# Editing a minibinder against a Sneathiella acyl-CoA thioesterase

The target is an acyl-CoA thioesterase from Sneathiella sp.

Target sequence: MTLQAAPTGEISFFELVLPEQTNHYGTLYGANALEMLGKAAFICASRYVRRAVVMARSEAVDFVAPIKLGSLLEMKAFIITTGRSSLTVEVNAVSETLSDGVRITAIRGRFIMVAVDANGQPRPLPQDNSEIVIKKEKEINETA

Starting binder, the first reference: DEEKFFKKSLKKIKKYLKKGDYKKAYKVYKKVKEFLKENGANPLSQKYFFRAFTLLMYYLFNQ

Here is the predicted structure of the unmutated complex.
């Protein structure tokens, strides 16, 4: 029996912040954070589309709070909207102190992804995932 | 200047990826990432970083 991942417009992604990822103040380098966000957005879009995707652009990434060495970084990536060949993925990163469970919203970013063919040209998104996008938009609006 | 560095790096990444030299392409990408570590992430550097990242991911996962 072959297993198939359930269709979804959301992923969660966890990472421990290690010394080599931080500057001399024990704060995660912006470059490392950007790479983690990019991976989350790419995985989220790729799993949703099940085709090659590229990042057409990103909106400015907001570094809301520093992320400290030894924190648990929890990233949630989900699809906000879709177009004919494009989708917008939002990634929210929360840092958590493992000893007391204190959580801080640390980073927020939005990424415009485009499904592409073998020649790198835009191609239509699959039609069957539209209802997942609507649900996540409602949840986002209610938590703002 | 900073933008010239990023544009040159992207050309090298594309060149190596089209040749199938993923190690050299990844090495150039790592230099872009190190540049951001040294100089900080501003809107321009974020844009070019994500272009380099996406280009690398596209070629690695769509062979």
């Amino acid at each position: 029996m072959t297993l198939q991942a359930a269709p979804t417009g959301e992923i969660s992604f966890f990472e421990l912040v290690l010394p080599e990822q931080t500057n001399h103040y024990g704060t995660l380098y912006g470059a490392n954070a950007l790479e983690m966000l990019g991976k989350a957005a790419f995985i989220c879009a790729s799993r949703y589309v099940r085709r090659a995707v590229v990042m057409a652009r990103s909106e400015a990434v907001d570094f809301v709070a520093p992320i400290k060495l030894g924190s648990l970084l929890e990233m949630k990536a989900f699809i906000i909207t879709t177009g004919r060949s494009s989708l917008t993925v939002e990634v929210n990163a929360v840092s958590e102190t493992l000893s007391d469970g204190v959580r801080i919203t640390a980073i927020r970013g939005r990424f415009i992804m485009v499904a592409v063919d073998a020649n790198g040209q835009p191609r239509p998104l699959p039609q069957d995932n539209s209802e997942i996008v609507i649900k996540k938009e409602k949840e986002i609006n209610e938590t703002a | 200047d900073e933008e010239k560095f990023f544009k040159k790096s992207l050309k090298k990444i594309k060149k190596y990826l089209k040749k199938g030299d993923y190690k050299k392409a990844y090495k150039v990408y790592k230099k872009v990432k190190e540049f951001l570590k040294e100089n900080g992430a501003n809107p321009l550097s974020q844009k070019y970083f994500f272009r380099a990242f996406t280009l690398l991911m596209y070629y690695l996962f769509n062979q």

All structures and outcomes here come from a structure prediction model, and none has been tested experimentally.

## Variant 1: Y58H

Y58H leaves predicted affinity essentially unchanged, so the reference stays. Binder Tyr58, on helix 3, lies against target Ala52, Val54 and Val116 and hydrogen-bonds to the backbone of Ala118. The smaller histidine keeps only Val54, while binder Phe53 gains contact with target Glu35. Tyrosine's longer reach appears dispensable.

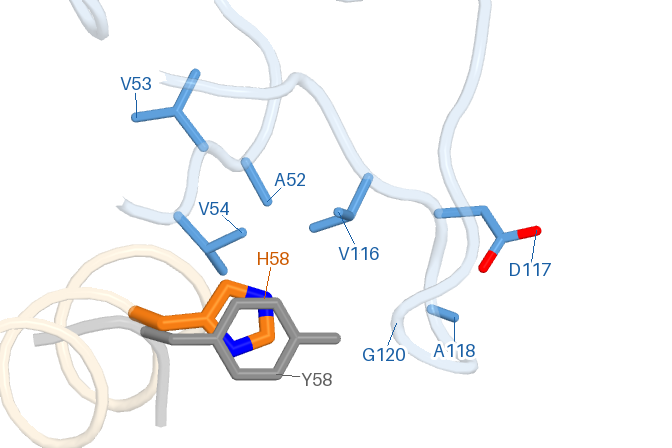
Y58H near target Ala52, Val54, Val116 and Ala118, with the old side chain gray, the new one orange and target residues blue. Only one of the repeated predictions is pictured each time, with dashes for its possible hydrogen bonds; the discussion ignores those that don't recur across predictions.

## Variant 2: K33R+Q46H

With K33R+Q46H, predicted affinity falls. In the reference, Lys33 on helix 2 touches target Ala31 and Asn32 and forms a salt bridge with Glu35. Binder Gln46, on helix 3, meets target Leu34 and hydrogen-bonds to the Val61 backbone. The variant cannot be placed confidently. Arginine keeps the charge and histidine can hydrogen-bond, so altered geometry at either site may be responsible.

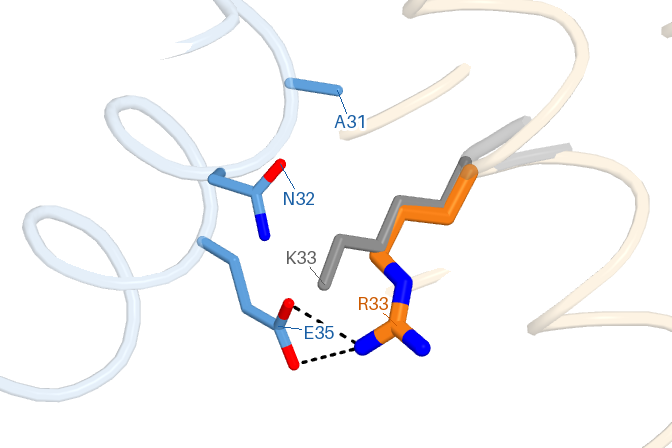
K33R beside target Ala31, Asn32 and Glu35.

## Variant 3: Y29R+F61W

Y29R+F61W is less likely to bind, by the model. Binder Tyr29, on helix 2, donates a hydrogen bond to target Glu35, and binder Phe61, late in helix 3, rests on target Phe42. Arginine could in principle pair with the acid and tryptophan with the ring, but no reliable arrangement emerges, and either edit could be at fault.

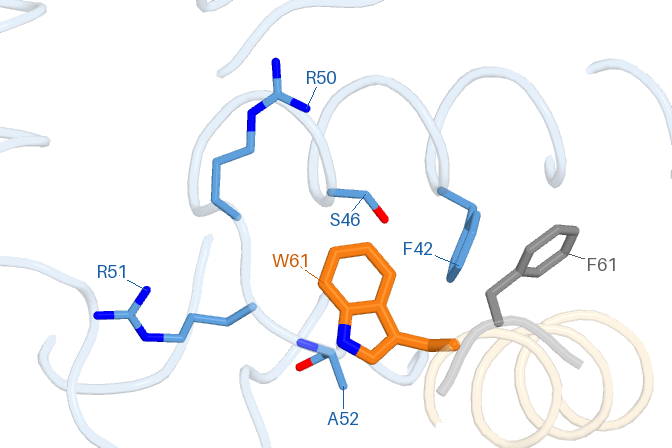
F61W near target Phe42, Arg51 and Ala52.

## Variant 4: K37L+F50M

Predicted affinity drops for K37L+F50M. The reference's Lys37, on helix 2, lies against target Tyr29, while its Phe50, on helix 3, fills a largely hydrophobic patch of target Leu34, Met55, Ser58, Val61 and Phe111. Flexible methionine may fill it less well, but the new contacts are uncertain and the lysine edit could explain the loss.

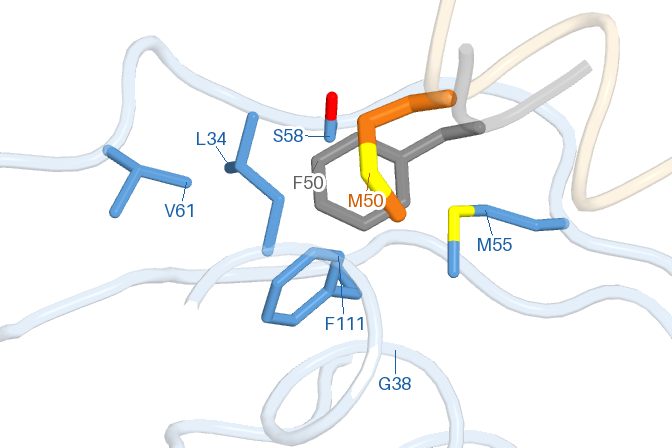
F50M among target Leu34, Met55, Val61 and Phe111.

## Variant 5: A41I+F50S

A41I+F50S makes predicted affinity fall steeply. Binder Ala41, in the loop between helices 2 and 3, only grazes target Leu34 and Phe63, and the variant has no dependable placement. Small, polar serine probably leaves the target's hydrophobic patch uncovered, though the bulkier loop residue may contribute.

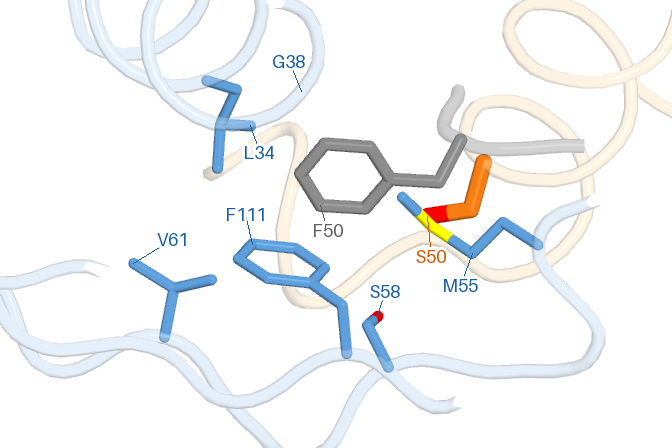
F50S, overlaid on the reference pose, with target Leu34, Met55 and Phe111.

## Variant 6: F49Q+F53L+N62D

By the model, F49Q+F53L+N62D is less likely to bind. Along the reference's helix 3, Phe49 covers target Leu34 and Glu35, Phe53 covers target Gly38 and Lys39, and Asn62 touches target Ala52. The new contacts are unresolved. Losing aromatic surface is a plausible cost, but no edit is isolated.

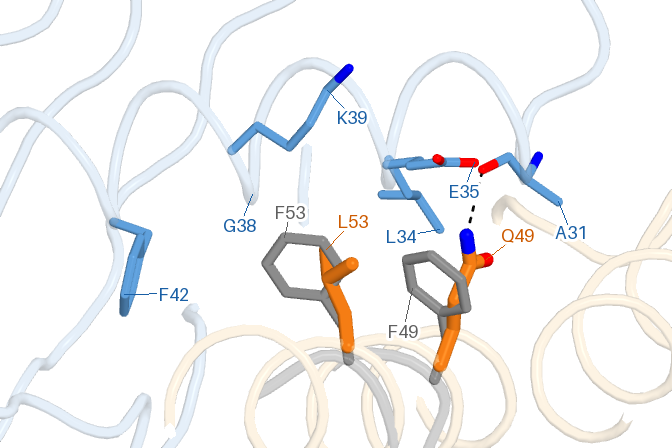
F49Q and F53L with target Leu34, Glu35, Gly38 and Lys39.

## Variant 7: K33S

K33S alone lowers predicted affinity. The model no longer settles on a bound position. Serine is short and neutral, so it presumably gives up both the salt bridge to target Glu35 and lysine's packing along target Ala31 and Asn32.

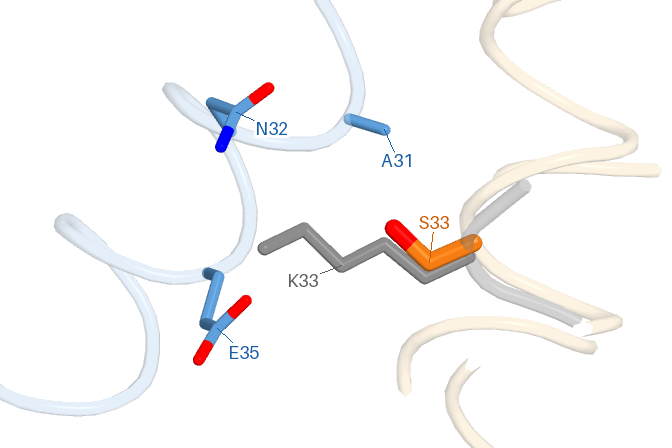
K33S facing target Ala31, Asn32 and Glu35.

## Variant 8: L36I+F50N

The model finds L36I+F50N less likely to bind. Binder Leu36, on helix 2, sits against target Ala31 in the reference; neither replacement can be located reliably. Asparagine's amide seems poorly suited to the nonpolar surroundings of binder Phe50, although isoleucine's different branching could also matter.

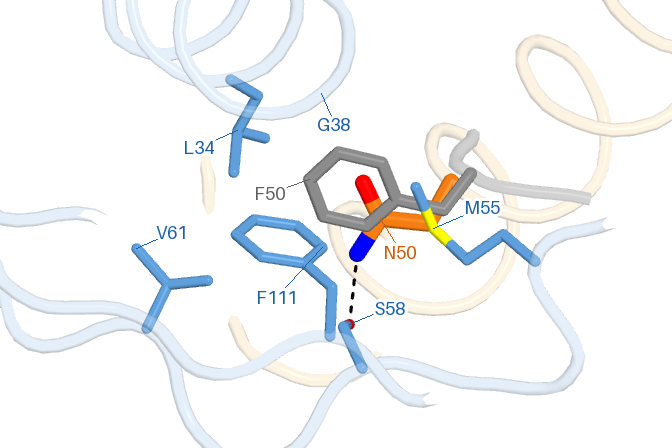
F50N with target Leu34, Met55, Val61 and Phe111.

## Variant 9: Q46L+M57W

Predicted affinity falls sharply with Q46L+M57W. Leucine cannot make glutamine's side-chain hydrogen bond to the target Val61 backbone. Tryptophan may crowd the spot where binder Met57, on helix 3, meets target Phe42. Without a trustworthy complex, both explanations remain open.

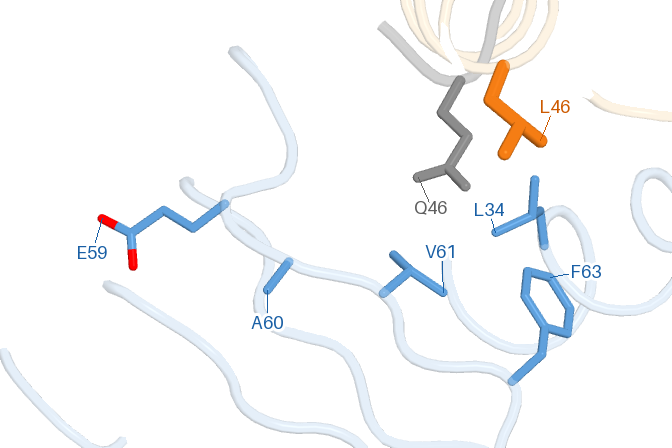
Q46L near target Leu34, Val61 and Phe63.

## Variant 10: L60I

L60I raises predicted affinity and becomes the reference. Neither leucine nor isoleucine at this helix 3 position holds a steady contact with the target. Binder Phe53 gains contact with target Glu35, but that also occurs with Y58H without benefit, so the contacts do not explain the rise.

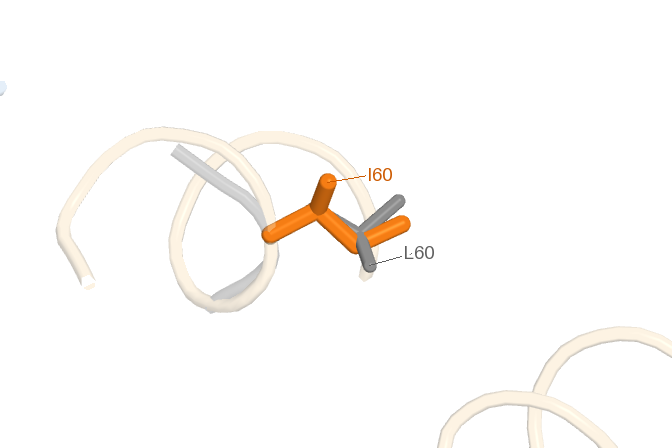
L60I, with no target residue close enough to draw.

## Variant 11: K37E+F49E

K37E+F49E is much less likely to bind, by the model. It replaces the binder residues lying against target Tyr29, Leu34 and Glu35, and its placement is uncertain. A carboxylate at binder position 49 would face a hydrophobic leucine and another acid, a likely penalty, though the charge reversal at 37 may share the blame.

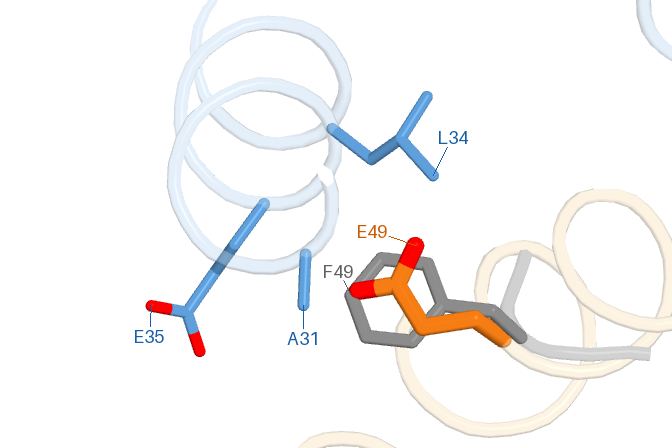
F49E, overlaid on the reference pose, with target Ala31, Leu34 and Glu35.

## Variant 12: A41T

Predicted affinity rises with A41T, which is carried forward alongside L60I. Where the loop alanine only brushes target Leu34, threonine sits against both Leu34 and Gly30. Its modest extra bulk appears to close a gap at the edge of the interface.

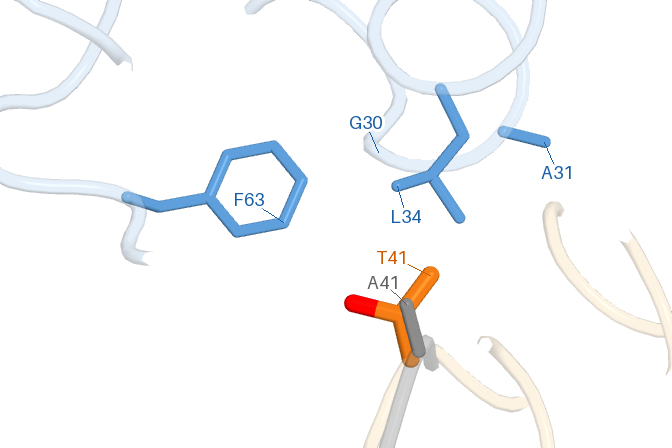
A41T beside target Gly30 and Leu34.

## Variant 13: K37L

On its own, K37L reduces predicted affinity. Leucine keeps target Tyr29 and adds Ala31, and binder Lys33 gains a hydrogen bond to target Asn32, while binder Asn62 loses target Ala52. These contacts do not readily explain the fall; lysine's charge or polarity may be useful here.

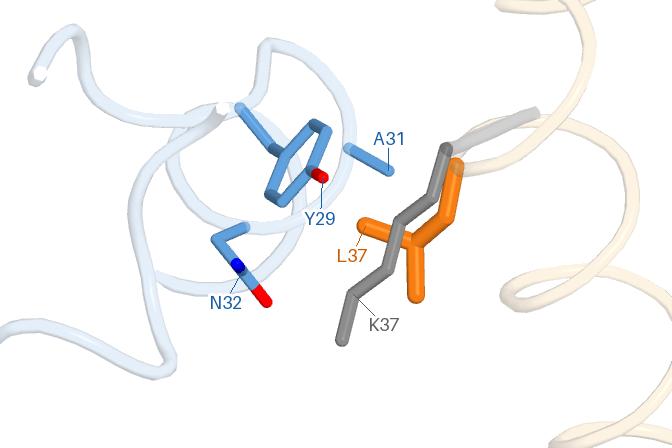
K37L with target Tyr29, Ala31 and Asn32.

## Variant 14: S45A

S45A brings a large fall in predicted affinity. Neither residue, early in helix 3, touches the target consistently, yet binder Thr41 loses target Gly30. The serine hydroxyl may help shape the neighbouring loop, though the contacts do not establish this.

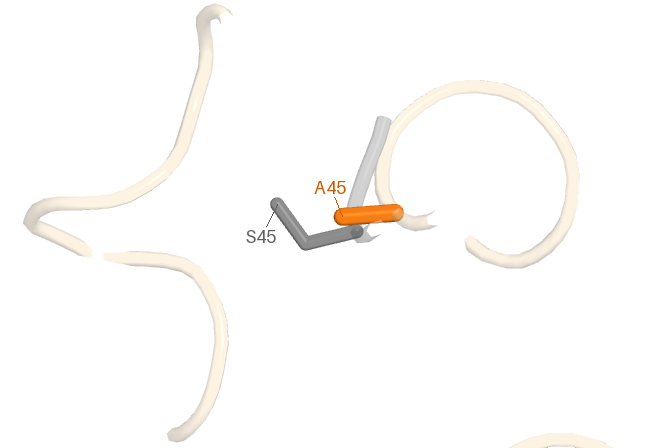
S45A, with no target residue near enough to show.

## Variant 15: F53L+T54S+Y58H

F53L+T54S+Y58H is more likely to bind, by the model, and all three edits enter the reference. Binder Leu53 keeps target Gly38 and Lys39 but drops Glu35. Binder Ser54 trades threonine's packing against target Val54 and Met55 for a hydrogen bond to the Met55 backbone. Binder His58 retains target Val54 and releases Val116.

Nearby, binder Phe61 gains target Arg51 and Ala52, as binder Asn62 loses the latter. Smaller side chains may let helix 3 seat better, but the credit belongs to the set.

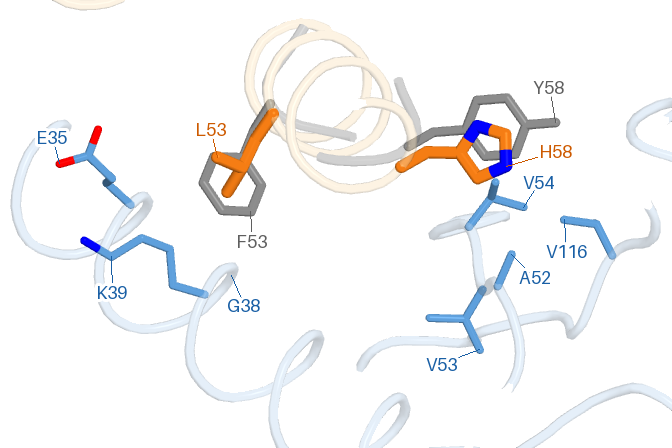
Y58H and F53L with target Gly38, Lys39, Val54 and Val116.

## Variant 16: L36A+F61R

With L36A+F61R, predicted affinity falls a long way. Binder Ala36 scarcely reaches target Ala31, which binder Lys33 also loses. Binder Phe61 lies against target Ser46, Arg51 and Ala52; arginine keeps Ala52 and hydrogen-bonds to the Arg51 backbone. Binder Thr41 gains target Phe63. Lost helix 2 packing, or positive charge near a target arginine, may outweigh these additions.

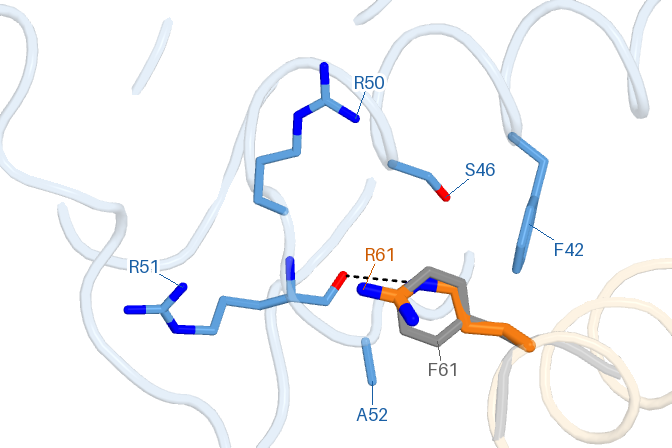
F61R near target Ser46, Arg50, Arg51 and Ala52.

## Variant 17: F50L+F61A

F50L+F61A lifts predicted affinity and takes over as the reference. Binder Leu50 keeps target Leu34, Met55 and Phe111 while giving up Gly38, Ser58 and Val61. Binder Ala61 meets target Phe42 instead of Ser46, Arg51 and Ala52.

Binder Leu53 gains target Glu35 and binder Met57 gains target Gly38 and Lys39, although binder Lys33 loses target Ala31. Removing the rings may bring helix 3 closer to the target helix; their separate effects are unknown.

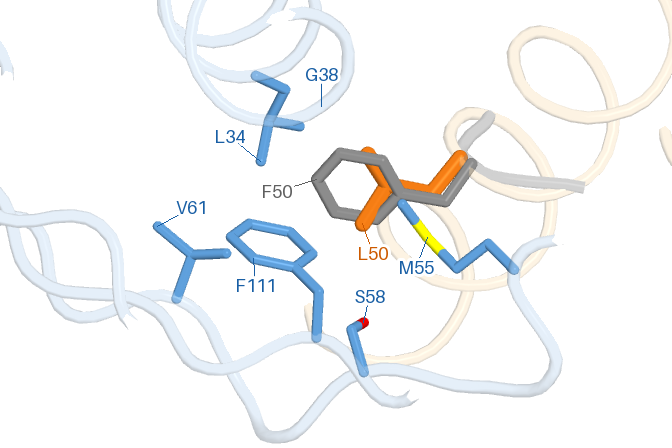
F50L among target Leu34, Met55 and Phe111.

## Variant 18: N62S

N62S is about as likely to bind as the reference, by the model, and is not kept. Binder Asn62, at the end of helix 3, touches target Ala52, whereas serine finds no lasting partner. That contact seems to contribute little.

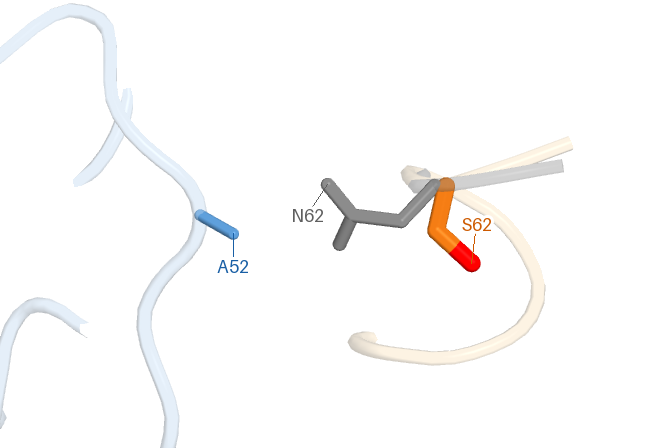
N62S beside target Ala52.

## Final design: A41T+F50L+F53L+T54S+Y58H+L60I+F61A

Variant 17 is the best overall, with a confidently modelled interface and predicted affinity far above the start.

Final sequence: DEEKFFKKSLKKIKKYLKKGDYKKAYKVYKKVKEFLKENGTNPLSQKYFLRALSLLMHYIANQ

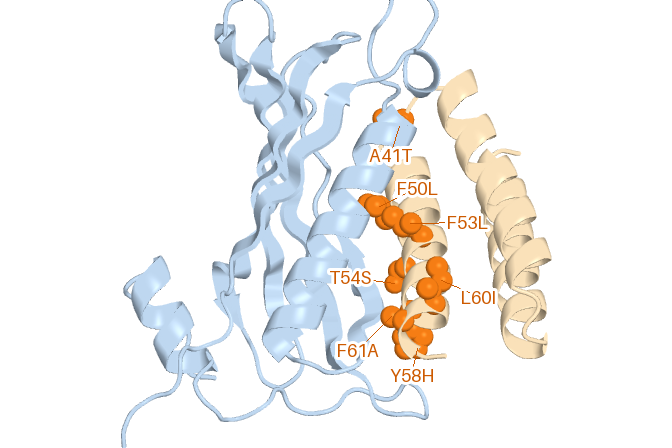
The final complex, with the target pale blue, the binder pale orange and side chains changed from the start as orange spheres.

## What this target wants from a binder

The predictions favor a hydrophobic face of moderate bulk on helix 3. Binder Phe49 and Leu50 together cover target Leu34, Met55 and Phe111, while binder Leu53, Met57 and Ala61 follow the target helix from Glu35 to Phe42. Polar side chains engage the target's backbone: binder Gln46 bonds to target Val61, binder Arg51 and Ser54 to target Met55, and binder His58 to target Val53.

On helix 2, the favored design engages target Glu35 through binder Tyr29 and Lys33, with Leu36 against target Ala31 and Lys37 against target Tyr29. Single edits support both lysines and the loop's Thr41, as well as binder Ser45 and Ile60, which make no steady target contact.

The predictions argue against replacing those lysines or removing the Ser45 hydroxyl. Combined edits suggest, less firmly, avoiding polar or acidic residues at binder positions 49 and 50, alanine at 36, loss of Gln46, tryptophan at 57 or 61, and arginine at 61.